The target is the beta-sandwich domain of the ATP synthase delta/epsilon subunit from Clostridia. Its binding site lies mostly on strands, where hydrophobic side chains sit among polar and charged ones.

Target sequence: MKAGGIMENSLHLKIITPNKTFYDGDIDSVIVKTTGGERQILKNRRPFSAEIIEGNIKIKSEKSTELVFSTGGFISSEYENVVILTKMAKNVD

The starting design is an 87-residue minibinder: NPEENAKYRFVVEFPMPKNPDDKDDGEGDDGNGRFATVRLVVYAKDEKQLFKIFEKISDIIERGRKEGKYANDVKKEIEEEVAKIQQ

This is the structural model for those sequences.
């Protein structure tokens, strides 16, 4: 249902570590630092993959912006699905 | 036949140095084609296999960078080790 607001423009993000799925949720966008520069992932963009470098992953959703520190890893994005593999992730206060 | 039974398809992509002996564009250009992009499509049947493959690939890349290995050598090593995991 929508009542004069903006339609959802959501991606589904998973951040997976060896121990657990660290993040699993619908989001508006995610920003990662890659070896080729900072990249923003939006819905309906071309497939994208890259190595991500150590730093903060910025997750934007309807209610909030979250920062997740990651030691680096890989991102693979196709259609509405974004998967990040990383050895360690933690929330940043 | 890893693709047929895969629950996961993941693209791994990362830069590595090119072997200078493979370069053949040397006409008056001091360009910066010193890196190649290594790209592999990884198939995994479950999360356990996906984590094992991810850990192996990460270790190979880290060691390759530390030891000064080139893109083609690293890609070949990854392909060989991933195939062992998928047996």
């Amino acid at each position: 249902m929508k009542a004069g607001g903006i339609m959802e423009n959501s991606l589904h993000l998973k951040i997976i570590t060896p121990n657990k799925t660290f993040y699993d949720g619908d989001i508006d966008s995610v920003i990662v630092k890659t070896t080729g520069g900072e990249r923003q992932i939006l819905k309906n963009r071309r497939p994208f993959s890259a190595e991500i470098i150590e730093g903060n992953i910025k997750i934007k959703s309807e209610k909030s912006t979250e920062l997740v520190f990651s030691t680096g890893g890989f991102i693979s994005s196709e259609y509405e699905n974004v998967v990040i593999l990383t050895k360690m992730a933690k929330n940043v206060d | 036949n890893p693709e047929e039974n895969a629950k996961y398809r993941f693209v791994v992509e990362f830069p590595m140095p090119k072997n200078p002996d493979d370069k053949d564009d040397g006409e008056g250009d001091d360009g910066n084609g010193r890196f190649a992009t290594v790209r592999l499509v990884v198939y995994a049947k479950d999360e356990k296999q996906l984590f094992k493959i991810f850990e192996k690939i990460s270790d190979i890349i880290e060691r390759g960078r530390k030891e000064g290995k080139y893109a083609n050598d690293v890609k070949k090593e990854i392909e060989e080790e991933v195939a062992k995991i998928q047996q």

The binder meets the site with its first strand and first helix. All structures and outcomes here are predicted by computation, and none has been measured. Each round edits the running best, initially the starting design.

What happens when the helix's phenylalanine 54, resting against target Phe74, Leu85, Thr86 and Lys87, changes to glutamine? The design ranks worse. Glutamine touches target Pro18 and Leu85 and hydrogen-bonds to the Thr86 backbone, but this probably cannot replace a large hydrophobic ring.

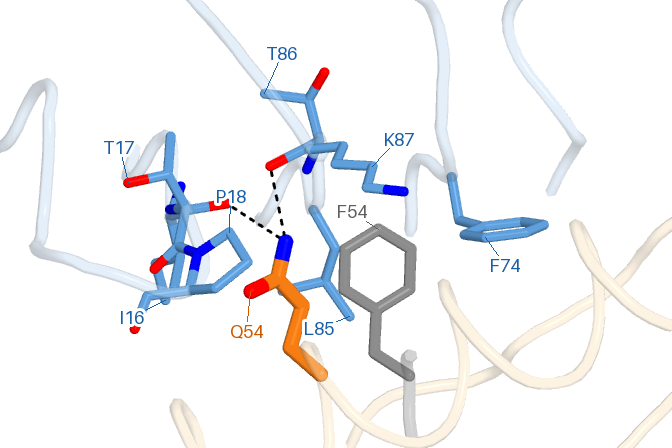
Phenylalanine 54 (old side chain, gray) to glutamine (new, orange), with target residues including Phe74, Leu85 and Thr86 in blue. Each close-up shows one of several predicted models, with close polar atoms joined by dashes; the text counts only contacts that most of the models share.

The strand's glutamate 13 hydrogen-bonds to target Ser49 and pairs backbones with target Glu51, so what does changing it to arginine do? Computed binding goes up, and this becomes the running best. The contacts are unchanged, but a positive charge may suit the neighborhood of acidic Glu51.

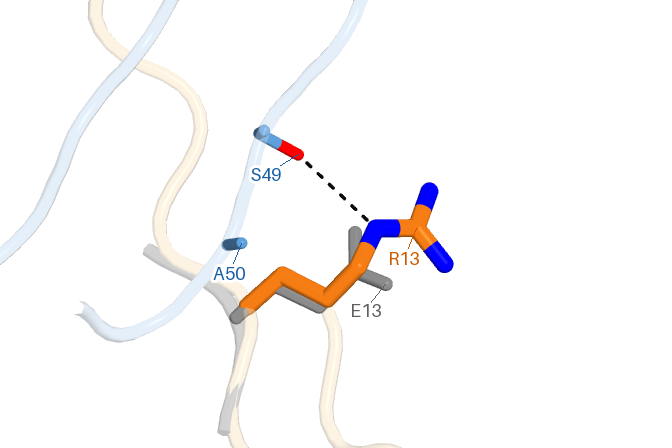
Glutamate 13 to arginine, beside target Ser49 and Ala50.

How about phenylalanine 14 to leucine, where the strand leans on target Glu51 and Phe74? The modelled interaction gets weaker. Leucine only grazes Phe74, and neighboring contacts disappear, including binder Arg13's backbone bond. The ring seems to help seat this end of the strand.

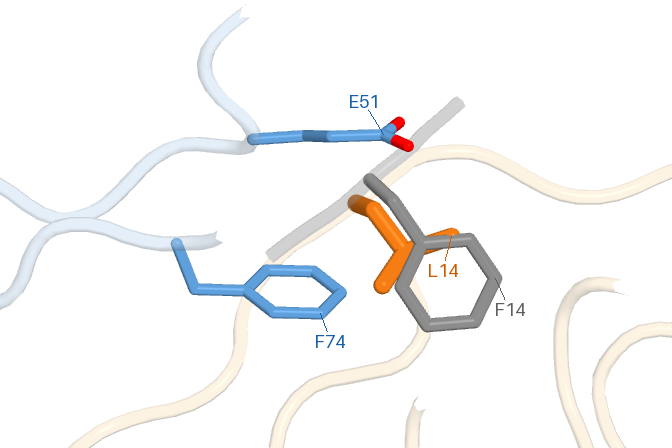
Phenylalanine 14 to leucine, with target Glu51 and Phe74.

On the strand, arginine 9 forms a salt bridge with target Glu78, and proline 15 touches target Thr35. What follows from arginine 9 to histidine plus proline 15 to leucine? The pair is inferior by the score. Histidine offers Glu78 a hydrogen bond instead, and leucine finds no lasting contact. Either edit could be responsible.

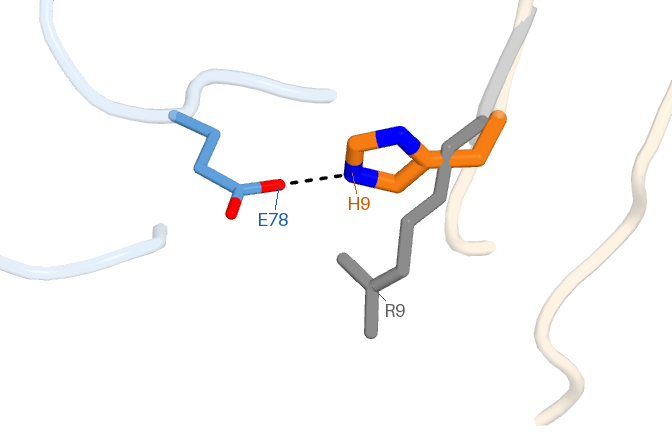
Arginine 9 to histidine, facing target Glu78.

On the helix, glutamate 47 pairs with target Lys14, touches Ile16 and hydrogen-bonds to Thr21, while aspartate 59 pairs with target Lys87. How do glutamate 47 to alanine and aspartate 59 to asparagine fare together? Computed binding goes down sharply. Alanine loses hold of the target and asparagine only brushes Lys87, suggesting that these lysines favor acidic partners.

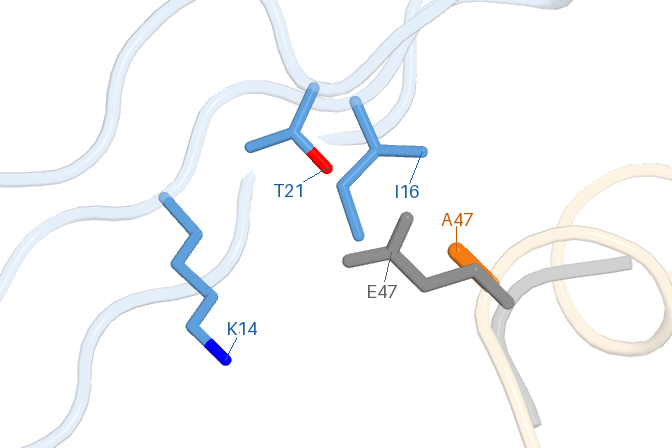
Glutamate 47 to alanine, near target Lys14, Ile16 and Thr21.

What of phenylalanine 10 to glutamine, at a strand position nestled among target Phe74, Ile75, Ser76, Val83 and Leu85? By the model, this design is less likely to bind. Glutamine retains only Val83, and binder Val11 loses its backbone hydrogen bond to Ser76. A polar amide probably covers this largely hydrophobic patch poorly.

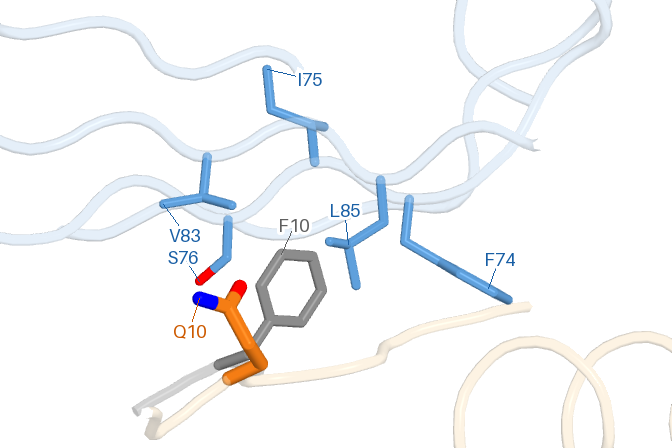
Phenylalanine 10 to glutamine, among target Phe74, Ile75, Ser76, Val83 and Leu85.

Target Phe74 is touched by the strand's valine 12 and the helix's isoleucine 61. What comes of valine 12 to serine with isoleucine 61 to tyrosine? The result ranks far worse. Neither new residue holds a contact, and the binder shifts, losing the salt bridge to target Glu78. The hydrophobic fit around Phe74 is likely disrupted, though the edits' shares cannot be separated.

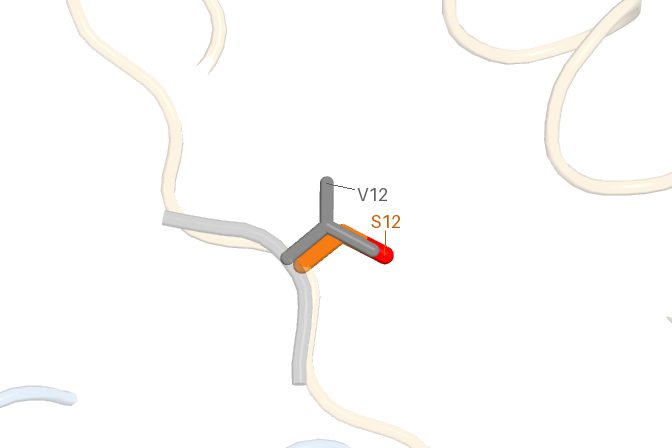
Valine 12 to serine, with the old binder laid onto the new pose and no target residue close enough to draw.

Does changing the binder's glutamate 47 to threonine, alone, matter where it meets target Lys14, Ile16 and Thr21? It does: computed binding goes down. Threonine keeps none of those contacts, so glutamate's reach and charge appear useful in themselves.

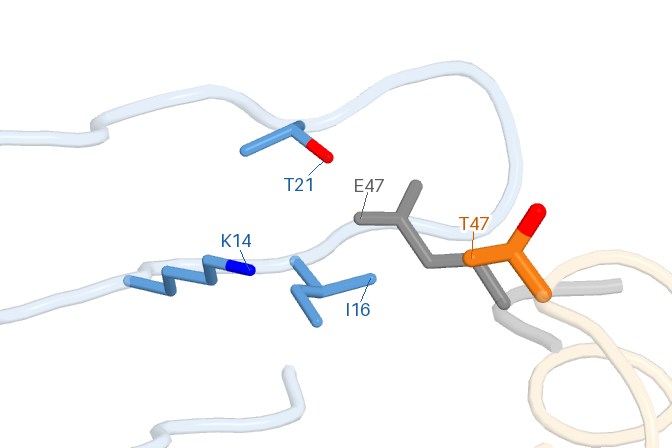
Glutamate 47 to threonine, with target Lys14, Ile16 and Thr21.

What if the strand's arginine 13, bonded to target Ser49 and the Glu51 backbone, changes to leucine? The edit is inferior by the score. Leucine keeps the backbone pairing and still touches Ser49, but loses the hydrogen bond to it. Losing that bond, the positive charge or both may explain the drop.

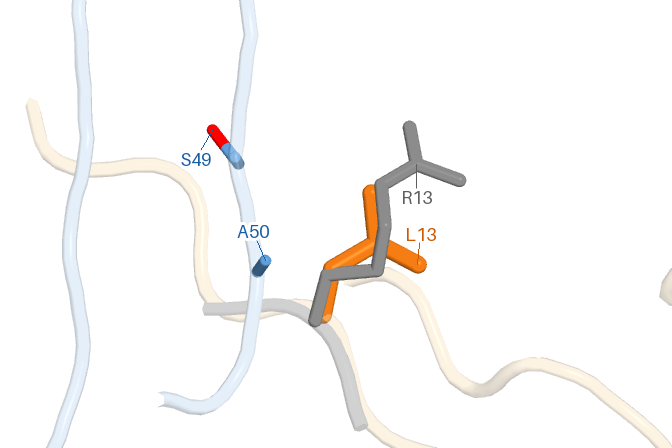
Arginine 13 to leucine, beside target Ser49 and Ala50.

How does a round go that combines the same arginine 13 to asparagine with phenylalanine 54 to glutamine, replacing the ring against target Gly73, Phe74 and Leu85 through Lys87? It ranks worse than the running best. Asparagine preserves arginine's contacts and adds target Ala50, while glutamine holds only Leu85 and the Thr86 backbone. Since that glutamine was unfavorable alone, it plausibly contributes here.

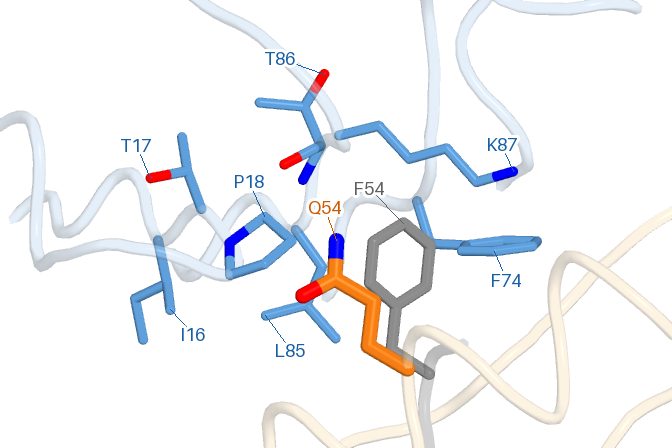
Phenylalanine 54 to glutamine, with target Pro18, Phe74, Leu85 and Thr86 among those drawn.

The strand's arginine 9 and the helix's arginine 65 form salt bridges with target Glu78 and Glu51, respectively. What do arginine 9 to asparagine and arginine 65 to lysine bring? The modelled interaction gets much weaker. Asparagine scarcely reaches Glu78, and lysine, though still positive, has no stable partner. The lost bridges are the likely cause, with neither isolated.

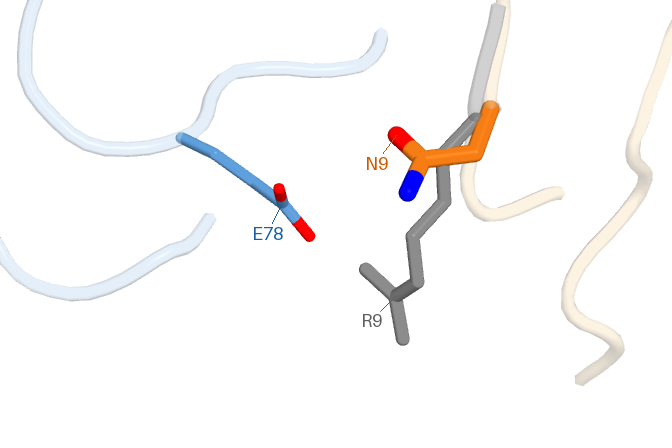
Arginine 9 to asparagine, facing target Glu78.

What about valine 12 to histidine, where the strand meets target Phe74? The model finds this far less likely to bind. Histidine still touches Phe74, but the binder shifts and its Arg13 loses the backbone bond to target Glu51. A larger, more polar side chain probably fits this space badly.

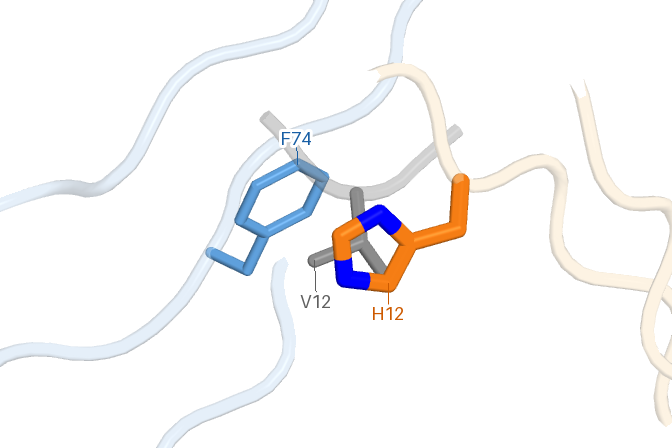
Valine 12 to histidine, against target Phe74.

On the helix, glutamate 55 skims target Pro18 and arginine 65 pairs with target Glu51. Where do glutamate 55 to tyrosine and arginine 65 to phenylalanine lead? The design is far inferior by the score. Tyrosine reaches target Lys87, but phenylalanine makes no lasting contact, and binder Arg13 and Phe14 also let go of Glu51. The salt bridge may help anchor that region, although tyrosine could share the blame.

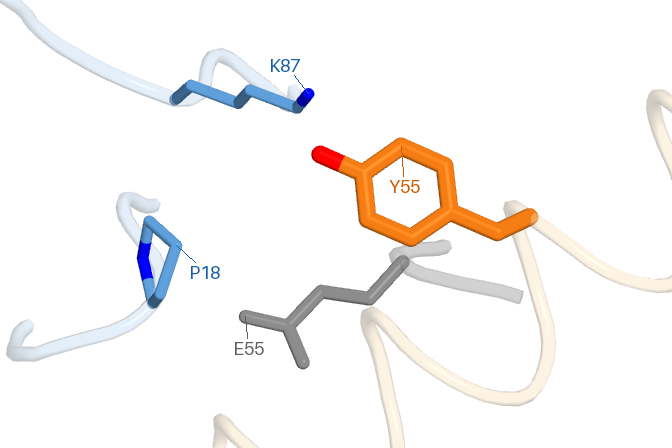
Glutamate 55 to tyrosine, with target Pro18 and Lys87.

How does phenylalanine 14 to arginine play out, given that this strand residue lies against target Glu51 and Phe74? Computed binding goes down steeply. Arginine forms a salt bridge with Glu51 and still touches Phe74, yet binder Val12 loses Phe74 and binder Val11 switches its backbone bond from target Ser76 to Ser49. The new charge pair apparently comes at the expense of the strand's fit.

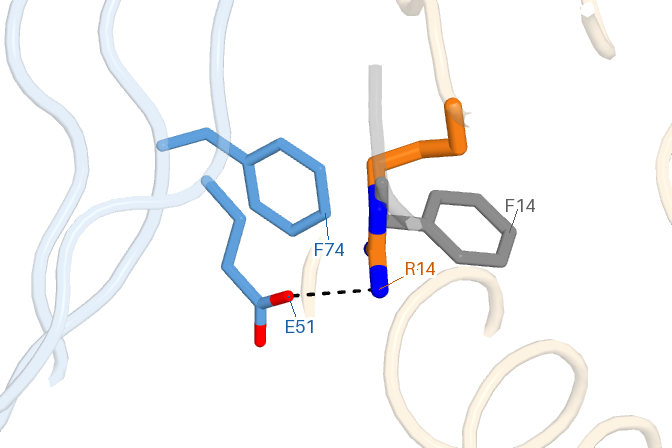
Phenylalanine 14 to arginine, with target Glu51 and Phe74.

And the binder's phenylalanine 10 to glutamate, in the patch around target Phe74, Val83 and Leu85? This ranks far worse. The binder can no longer be placed reliably, perhaps because burying a charge among hydrophobic residues is costly.

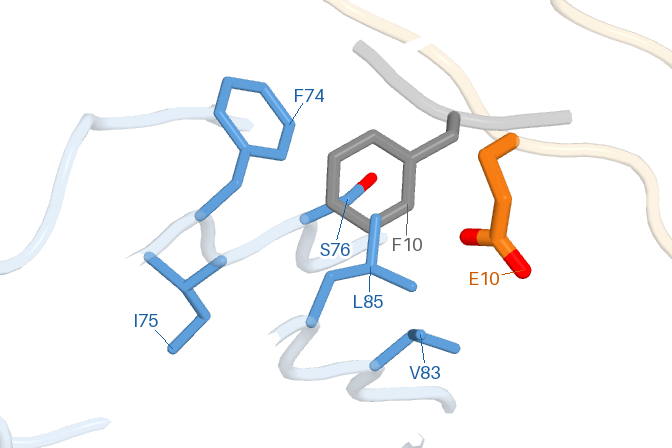
Phenylalanine 10 to glutamate, with target Phe74, Ile75, Ser76, Val83 and Leu85.

The strand's proline 15 touches target Thr35, while the helix's isoleucine 53 has no regular target contact. What results from proline 15 to leucine with isoleucine 53 to phenylalanine? The pair is superior by the score and becomes the running best. Neither new residue engages the target steadily. Elsewhere, binder Tyr8 gains contact with target Val83, and binder Lys7 approaches the like-charged target Lys14. These contacts do not clearly explain the gain, and neither edit is tested alone.

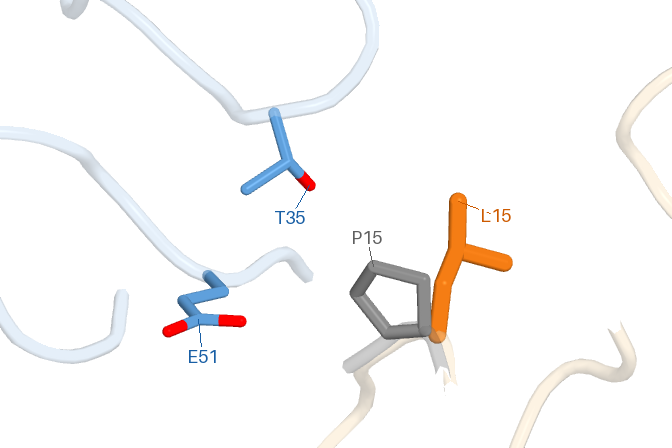
Proline 15 to leucine, near target Thr35 and Glu51.

The overall best carries glutamate 13 to arginine, proline 15 to leucine and isoleucine 53 to phenylalanine. It ranks far better than the start, with a confidently predicted interface.

Final sequence: NPEENAKYRFVVRFLMPKNPDDKDDGEGDDGNGRFATVRLVVYAKDEKQLFKFFEKISDIIERGRKEGKYANDVKKEIEEEVAKIQQ

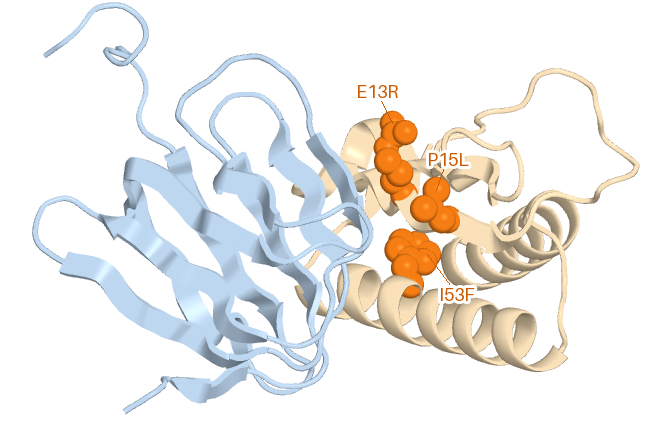
The whole final complex, with the target pale blue, the binder pale orange and side chains that differ from the start as orange spheres.

Against this target, the predictions favor a strand and helix that close hydrophobic side chains around target Phe74 and Leu85. On the binder, that means phenylalanines at 10, 14 and 54 and a compact valine at 12, accompanied by Leu50, Ile57 and Ile61. Backbone hydrogen bonds tie the strand to target Ser76 and Glu51.

Around that core, they favor long, complementary charged side chains: binder Glu47 for target Lys14, arginine at binder position 13 and, on the evidence of paired edits, binder Arg9 and Arg65 for target Glu78 and Glu51. They disfavor polar or charged replacements in the core, a smaller side chain at 14, and edits that give up those salt bridges or unseat the strand.